The target is a bacterial bAvd-like domain-containing protein.

Target sequence: MNHIPIFAKTYDLLLWLTPTTLKYPREHRFALALRTQQAAFEFNELIVLARKTRDKRDLLLRADARLEQVRLYLRLAHDLKLLNLRQYEYAGRLVAEIGALLGDWMQRVGAQPRGGNDEPR

Starting minibinder sequence: SAAEQEARNRKGLLVSLGLFIRTMEMIKERFAGNEERMKKFKKMERALRQAQALAEAGETPAEEILRRFHAAADS

All structures are computed rather than measured, as is every verdict on whether a substitution strengthens, weakens or maintains binding.

## Trial 1: R37->K/E63->Y

In the starting binder, R37 on helix 2 lies against target Y11, makes a backbone hydrogen bond to it and forms a salt bridge with target D12. Binder E63 on helix 3 pairs with target R29. The predicted effect of R37->K/E63->Y is negative, and the start remains the running best. The variant cannot be placed reliably on the target. Disrupted charge pairing is a plausible cause, but neither substitution can be blamed individually.

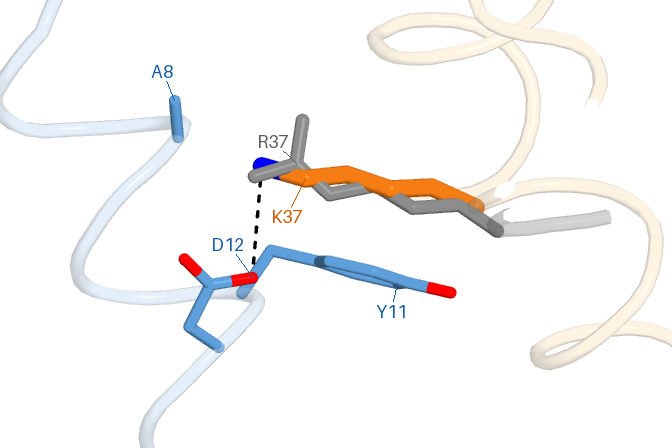
Binder R37->K beside target A8, Y11 and D12, with the old side chain gray, the new one orange and target residues blue. Dashes in these pictures mark polar contacts in a single prediction; only those that persist from model to model count as bonds in the text.

## Trial 2: N9->D

N9, early in binder helix 1, only grazes R26 and F30 in a target loop. N9->D is predicted to boost binding and is carried forward. The aspartate forms a salt bridge with R26 and rests against F30. The benefit probably comes from placing a negative charge beside the arginine with almost no change in size.

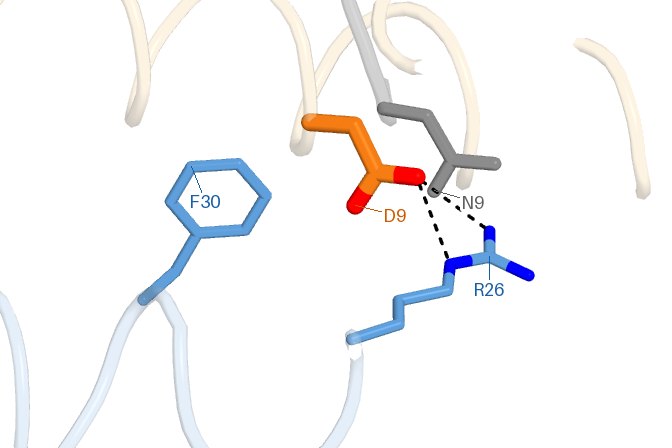
Binder N9->D with target R26 and F30.

## Trial 3: R37->L

R37->L puts a branched hydrocarbon in place of the binder arginine that contacts target Y11 and pairs with target D12. The modelled interaction gets weaker, so arginine stays. Leucine still meets Y11 but cannot pair with D12. Elsewhere, binder L19 loses target Q37 and Q38, although binder D9 and F31 gain packing against target R26 and F7, respectively. A wholly nonpolar side chain may be a poor neighbour for D12.

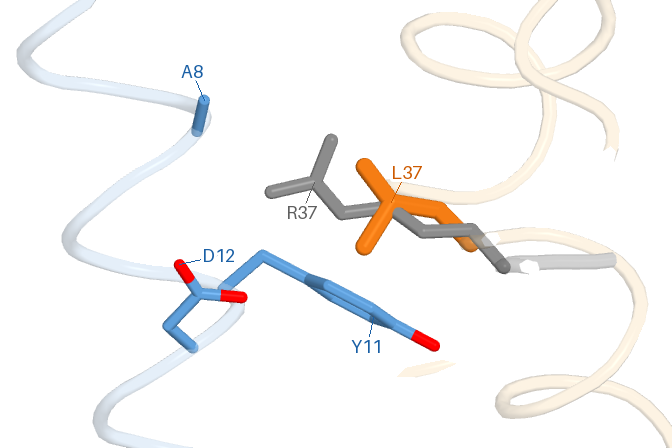
Binder R37->L with target A8, Y11 and D12.

## Trial 4: L66->E

On binder helix 3, L66 sits against target L22 and R29. L66->E is predicted to be severely damaging and is discarded. No dependable bound arrangement emerges. Although glutamate could in principle pair with R29, the result suggests that this position needs nonpolar contact with L22 and the aliphatic stem of the arginine.

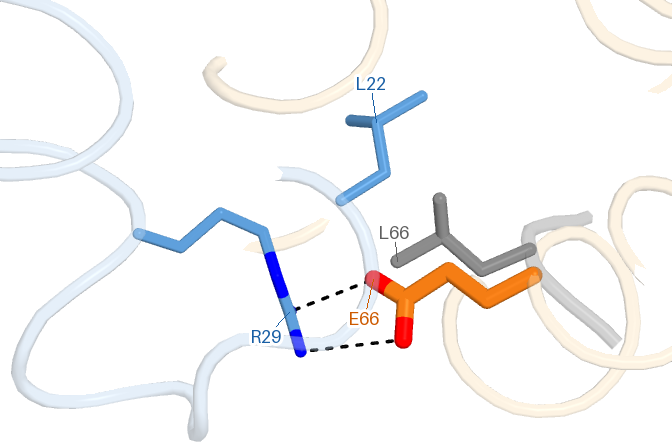
Binder L66->E with target L22 and R29.

## Trial 5: S16->E

S16 on binder helix 1 is hydrogen-bonded to target Q37. With S16->E, the design is predicted to bind more weakly than the running best, and serine is retained. Glutamate reaches target L22 and Q37 without reproducing the hydrogen bond, and binder K40 loses touch with target L15. A small hydroxyl probably suits this partly nonpolar site better than a longer, charged group.

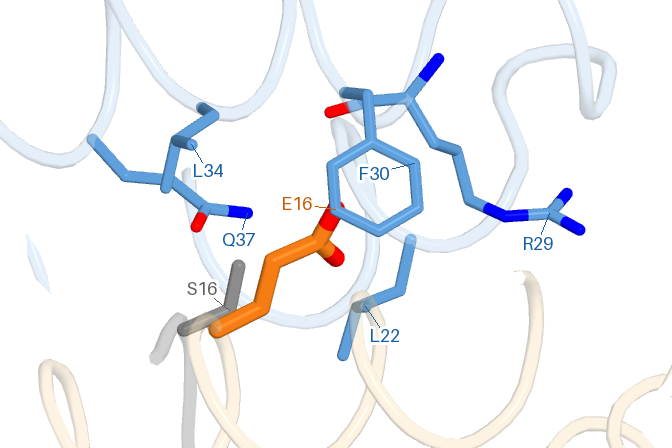
Binder S16->E among target L22, R29, F30, L34 and Q37.

## Trial 6: R37->Y

R37->Y introduces an aromatic ring where the binder arginine engages target Y11 and D12. The substitution is predicted to be tolerated, with no clear gain, and is not adopted. Tyrosine makes only glancing contact with target A8 and D12, so the salt bridge appears dispensable. Its polar hydroxyl might explain why it fares better than leucine, but the contacts do not settle this.

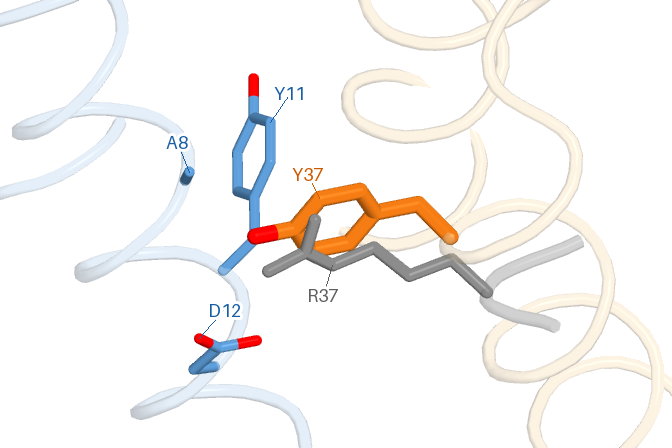
Binder R37->Y with target A8, Y11 and D12.

## Trial 7: H70->D

H70 on binder helix 3 lies across target P19, L22 and K23. H70->D is predicted to diminish binding, leaving the running best unchanged. Aspartate forms a salt bridge with K23 but no longer reaches P19 or L22. The new charge pair apparently fails to compensate for the surface that the histidine ring covers.

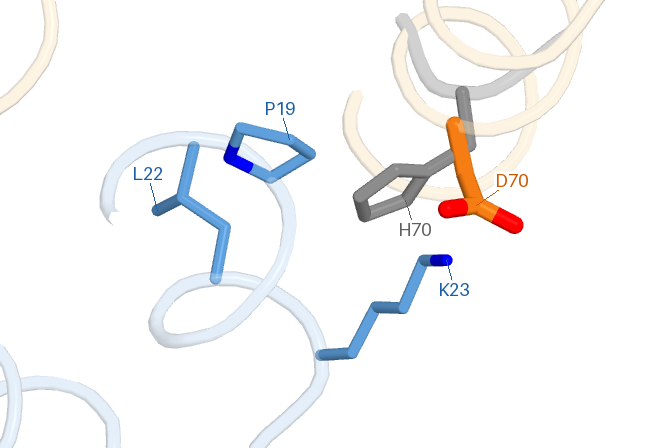
Binder H70->D with target P19, L22 and K23.

## Trial 8: L13->Y

L13->Y enlarges a residue on binder helix 1 that just brushes target L22 and F30. The predicted effect is strongly negative, and leucine is kept. Modelling gives no trustworthy placement for this variant. The rigid, polar-tipped ring may not fit the available space, since light contact need not mean that there is room to grow.

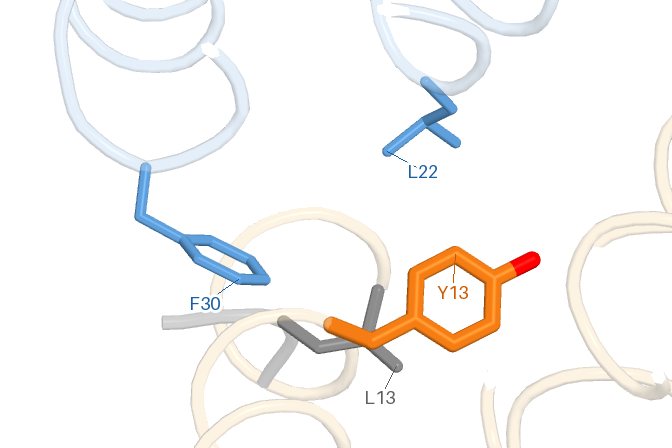
Binder L13->Y with target L22 and F30.

## Trial 9: R30->Q

Near the end of binder helix 1, R30 touches target F7 and lies close to target R51, which is also positively charged. R30->Q is predicted to be advantageous and joins N9->D in the running best. Glutamine settles against target Y11, while binder K40 loses its contact with target L15. Relief of repulsion from R51 is the likely reason for the gain, as glutamine remains polar but carries no charge.

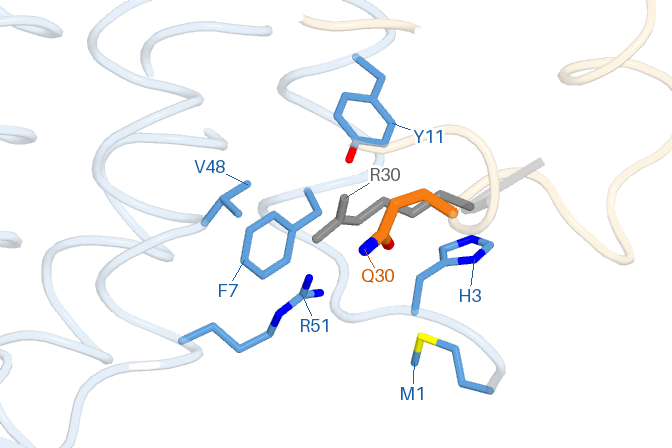
Binder R30->Q among target M1, H3, F7, Y11, V48 and R51.

## Trial 10: H70->W

H70->W places a larger ring system where the binder histidine meets target P19, L22 and K23. The modelled interaction gets much weaker, and the substitution is dropped. The bound geometry is too uncertain for new contacts to be assigned. Taken with the aspartate result, this suggests a site that favors a compact ring, with tryptophan too bulky to fit.

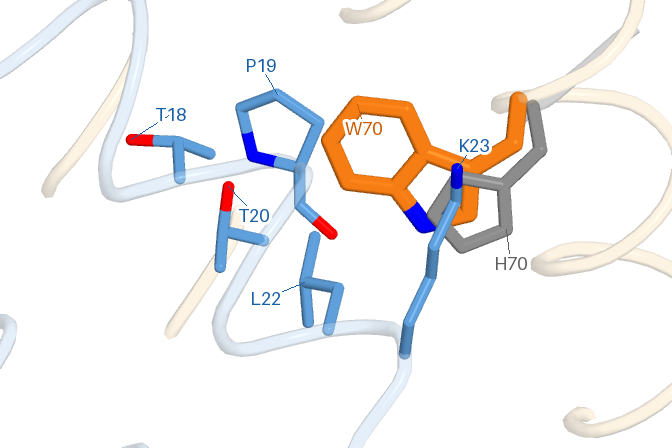
Binder H70->W, laid onto the earlier design's pose, with target T18, P19, T20, L22 and K23.

## Trial 11: L19->H

In the middle of binder helix 1, L19 rests on target Q38 and F41. The L19->H variant is predicted to bind more weakly and is set aside. Histidine keeps only the F41 contact. Binder V15 also parts from target L34, and binder D74 loses its salt bridge with target K23. The flat, more polar ring probably fits this stretch of target helix less well than leucine.

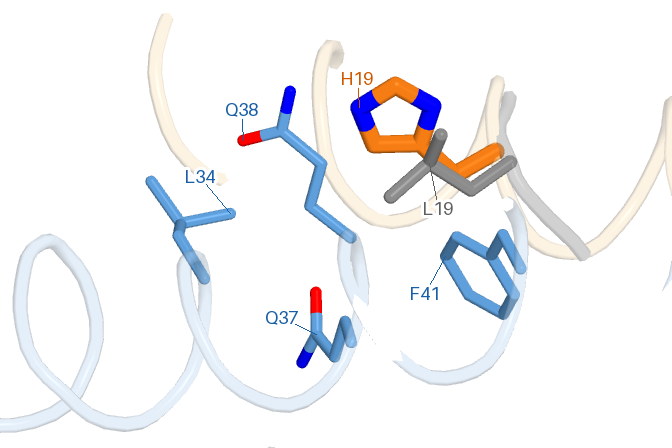
Binder L19->H with target L34, Q37, Q38 and F41.

## Trial 12: T23->K

One helical turn further along, binder T23 also contacts target F41. T23->K is predicted to diminish binding sharply, so threonine remains. Lysine keeps F41 and adds a salt bridge with target E45, but binder V15, S16 and L19 lose their respective interactions with target L34, Q37 and F41. Accommodating the long side chain seems to unseat helix 1, at a cost well beyond the value of the charge pair.

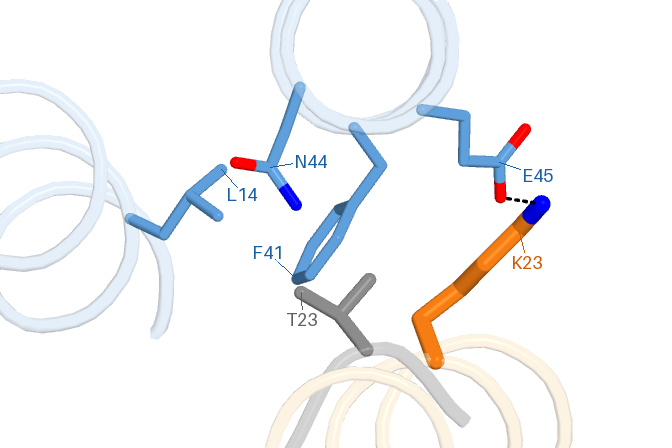
Binder T23->K with target L14, F41, N44 and E45.

## Trial 13: F20->L/H70->N

F20->L/H70->N alters both binder helix 1, where F20 touches target T18, and helix 3, where H70 spans target P19, L22 and K23. The pair is predicted to be damaging and is not carried forward. Leucine keeps T18 and adds target L22 and Q37, whereas asparagine retains only K23. The lost ring contacts are the likelier cause, although this trial alone cannot separate the substitutions.

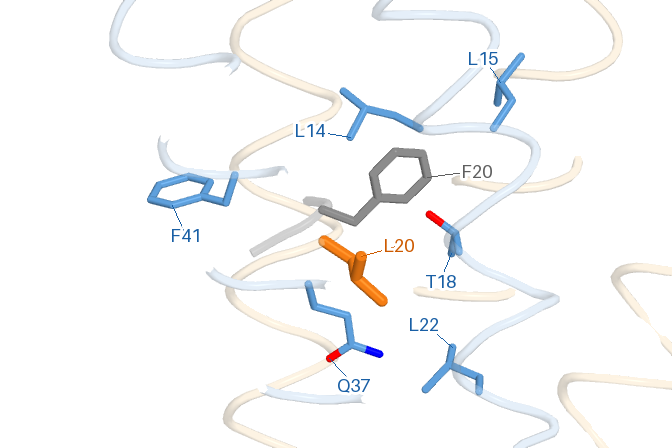
Binder F20->L among target L14, L15, T18, L22, Q37 and F41.

## Trial 14: D9->P

Binder D9 pairs with target R26 and leans on target F30. For D9->P, the predicted effect is large and negative, and aspartate stays. Proline scarcely reaches either residue, and R26 forms a salt bridge with binder E63 instead. Besides removing the charge, proline lacks the backbone amide hydrogen used in helical bonding, so it may also distort helix 1.

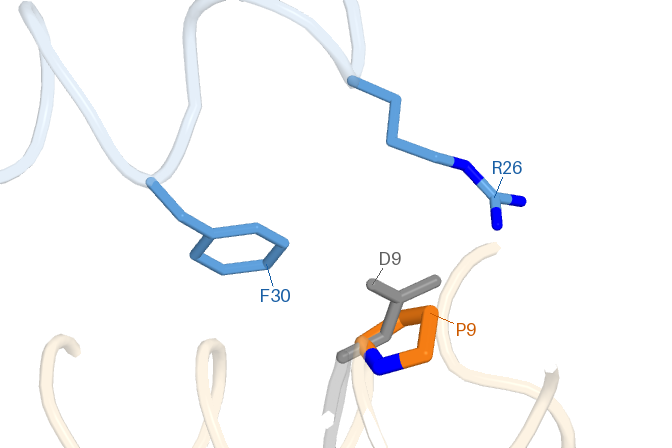
Binder D9->P with target R26 and F30.

## Trial 15: F20->L

F20->L is now made alone, replacing the binder phenylalanine that contacts target T18. This variant is predicted to bind more tightly and becomes the running best. Leucine touches target T18, L22 and Q37, while binder T23 and I27 gain target L14 and binder Q30 gains target V48. The smaller side chain probably lets helix 1 seat more closely. Because trial 13 uses the same background, its loss can now be traced to H70->N.

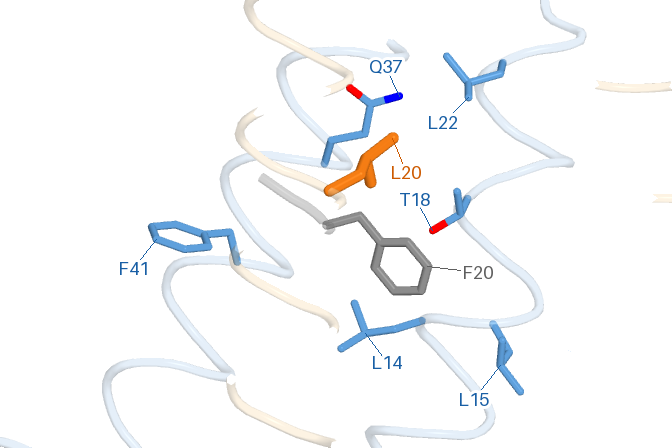
Binder F20->L with target L14, L15, T18, L22, Q37 and F41.

## Trial 16: I27->L/F41->I

Binder I27 on helix 1 contacts target Y11 and L14, and the binder's own F41, on helix 2, also meets Y11. I27->L/F41->I is predicted to boost binding greatly, and both substitutions enter the running best. The new side chains keep the same partners, but their surroundings change. Binder Q30 gains contact with target M1 and trades a hydrogen bond to target R51 for one to target N44. Binder F31 reaches target N2, and binder R37 gives up its salt bridge with target D12. Reshaped hydrophobic packing around Y11 may improve the fit of this whole region, though neither substitution can be credited alone.

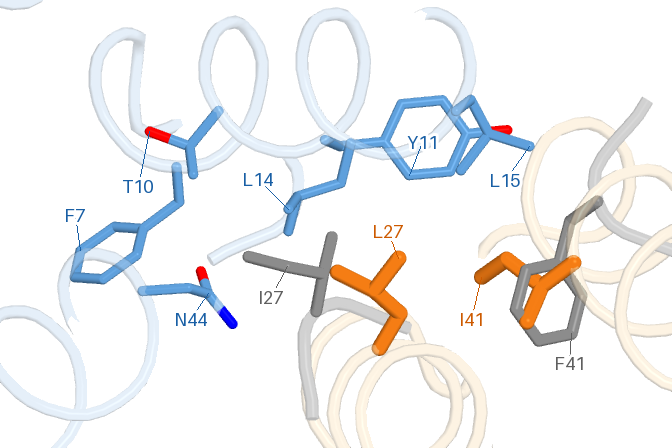
Binder I27->L/F41->I among target F7, T10, Y11, L14, L15 and N44.

## Trial 17: R37->Y

Binder R37 now hydrogen-bonds to the backbone of target N2, besides its packing and backbone hydrogen bond with target Y11. R37->Y leaves the modelled interaction essentially unchanged, and arginine is retained. Tyrosine lies against N2 and Y11 without the hydrogen bonds, so contact through its ring may offset their loss.

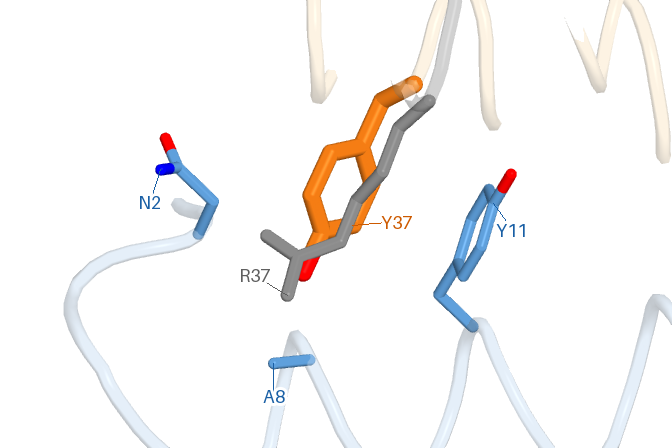
Binder R37->Y with target N2, A8 and Y11.

## Trial 18: K40->I

K40 on binder helix 2 makes only marginal contact with target Y11 and L15. The predicted effect of K40->I is about neutral, and the running best stands. Isoleucine rests on L15, but binder R37 loses its backbone hydrogen bond to Y11. The gain and the loss may roughly cancel.

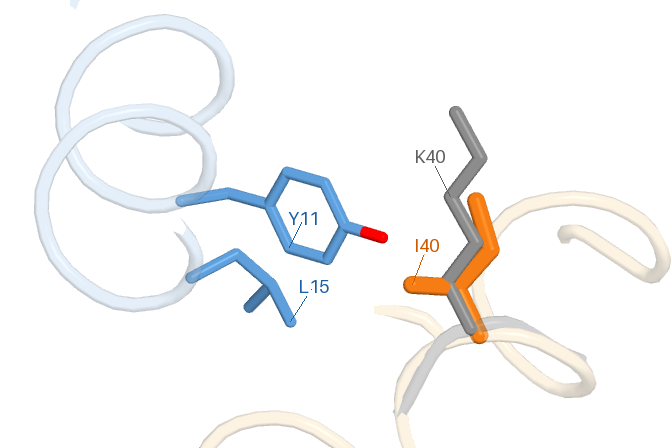
Binder K40->I with target Y11 and L15.

## What the predictions favor

The best design overall is that of trial 16. It carries N9->D/F20->L/I27->L/R30->Q/F41->I and is predicted to bind far more tightly than the start.

Final sequence: SAAEQEARDRKGLLVSLGLLIRTMEMLKEQFAGNEERMKKIKKMERALRQAQALAEAGETPAEEILRRFHAAADS

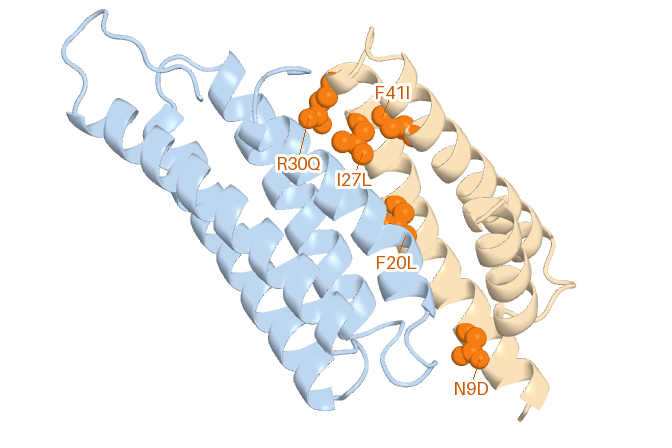
The whole final complex, with the target pale blue, the binder pale orange and side chains that differ from the start as orange spheres.

The predictions favor a binder whose helix 1 presents moderately sized, largely nonpolar side chains. Binder L19, L20, T23 and L27 cover the target surface formed by Y11, L14, T18, L22, Q37, Q38 and F41. Binder L27 and I41, favored as a pair, join F31 around target Y11. On helix 3, leucine at position 66 and histidine at 70 are preferred against the target patch around L22.

Polar positions do best when matched to their neighbours: an acid at binder position 9 for target R26, a small hydrogen-bonding residue at 16 for target Q37, and a neutral amide at 30 near target N44 and R51. Binder position 37 accepts arginine or tyrosine more readily than leucine, and position 40 accepts lysine or isoleucine.

The predictions disfavor proline at binder position 9, bulkier aromatic residues at 13 and 70, histidine at 19, and short polar replacements at 70. They also disfavor glutamate at 16 or 66 and lysine at 23. On this target, a new salt bridge is expected to help where it adds to the existing packing, but not where that packing is sacrificed to make it.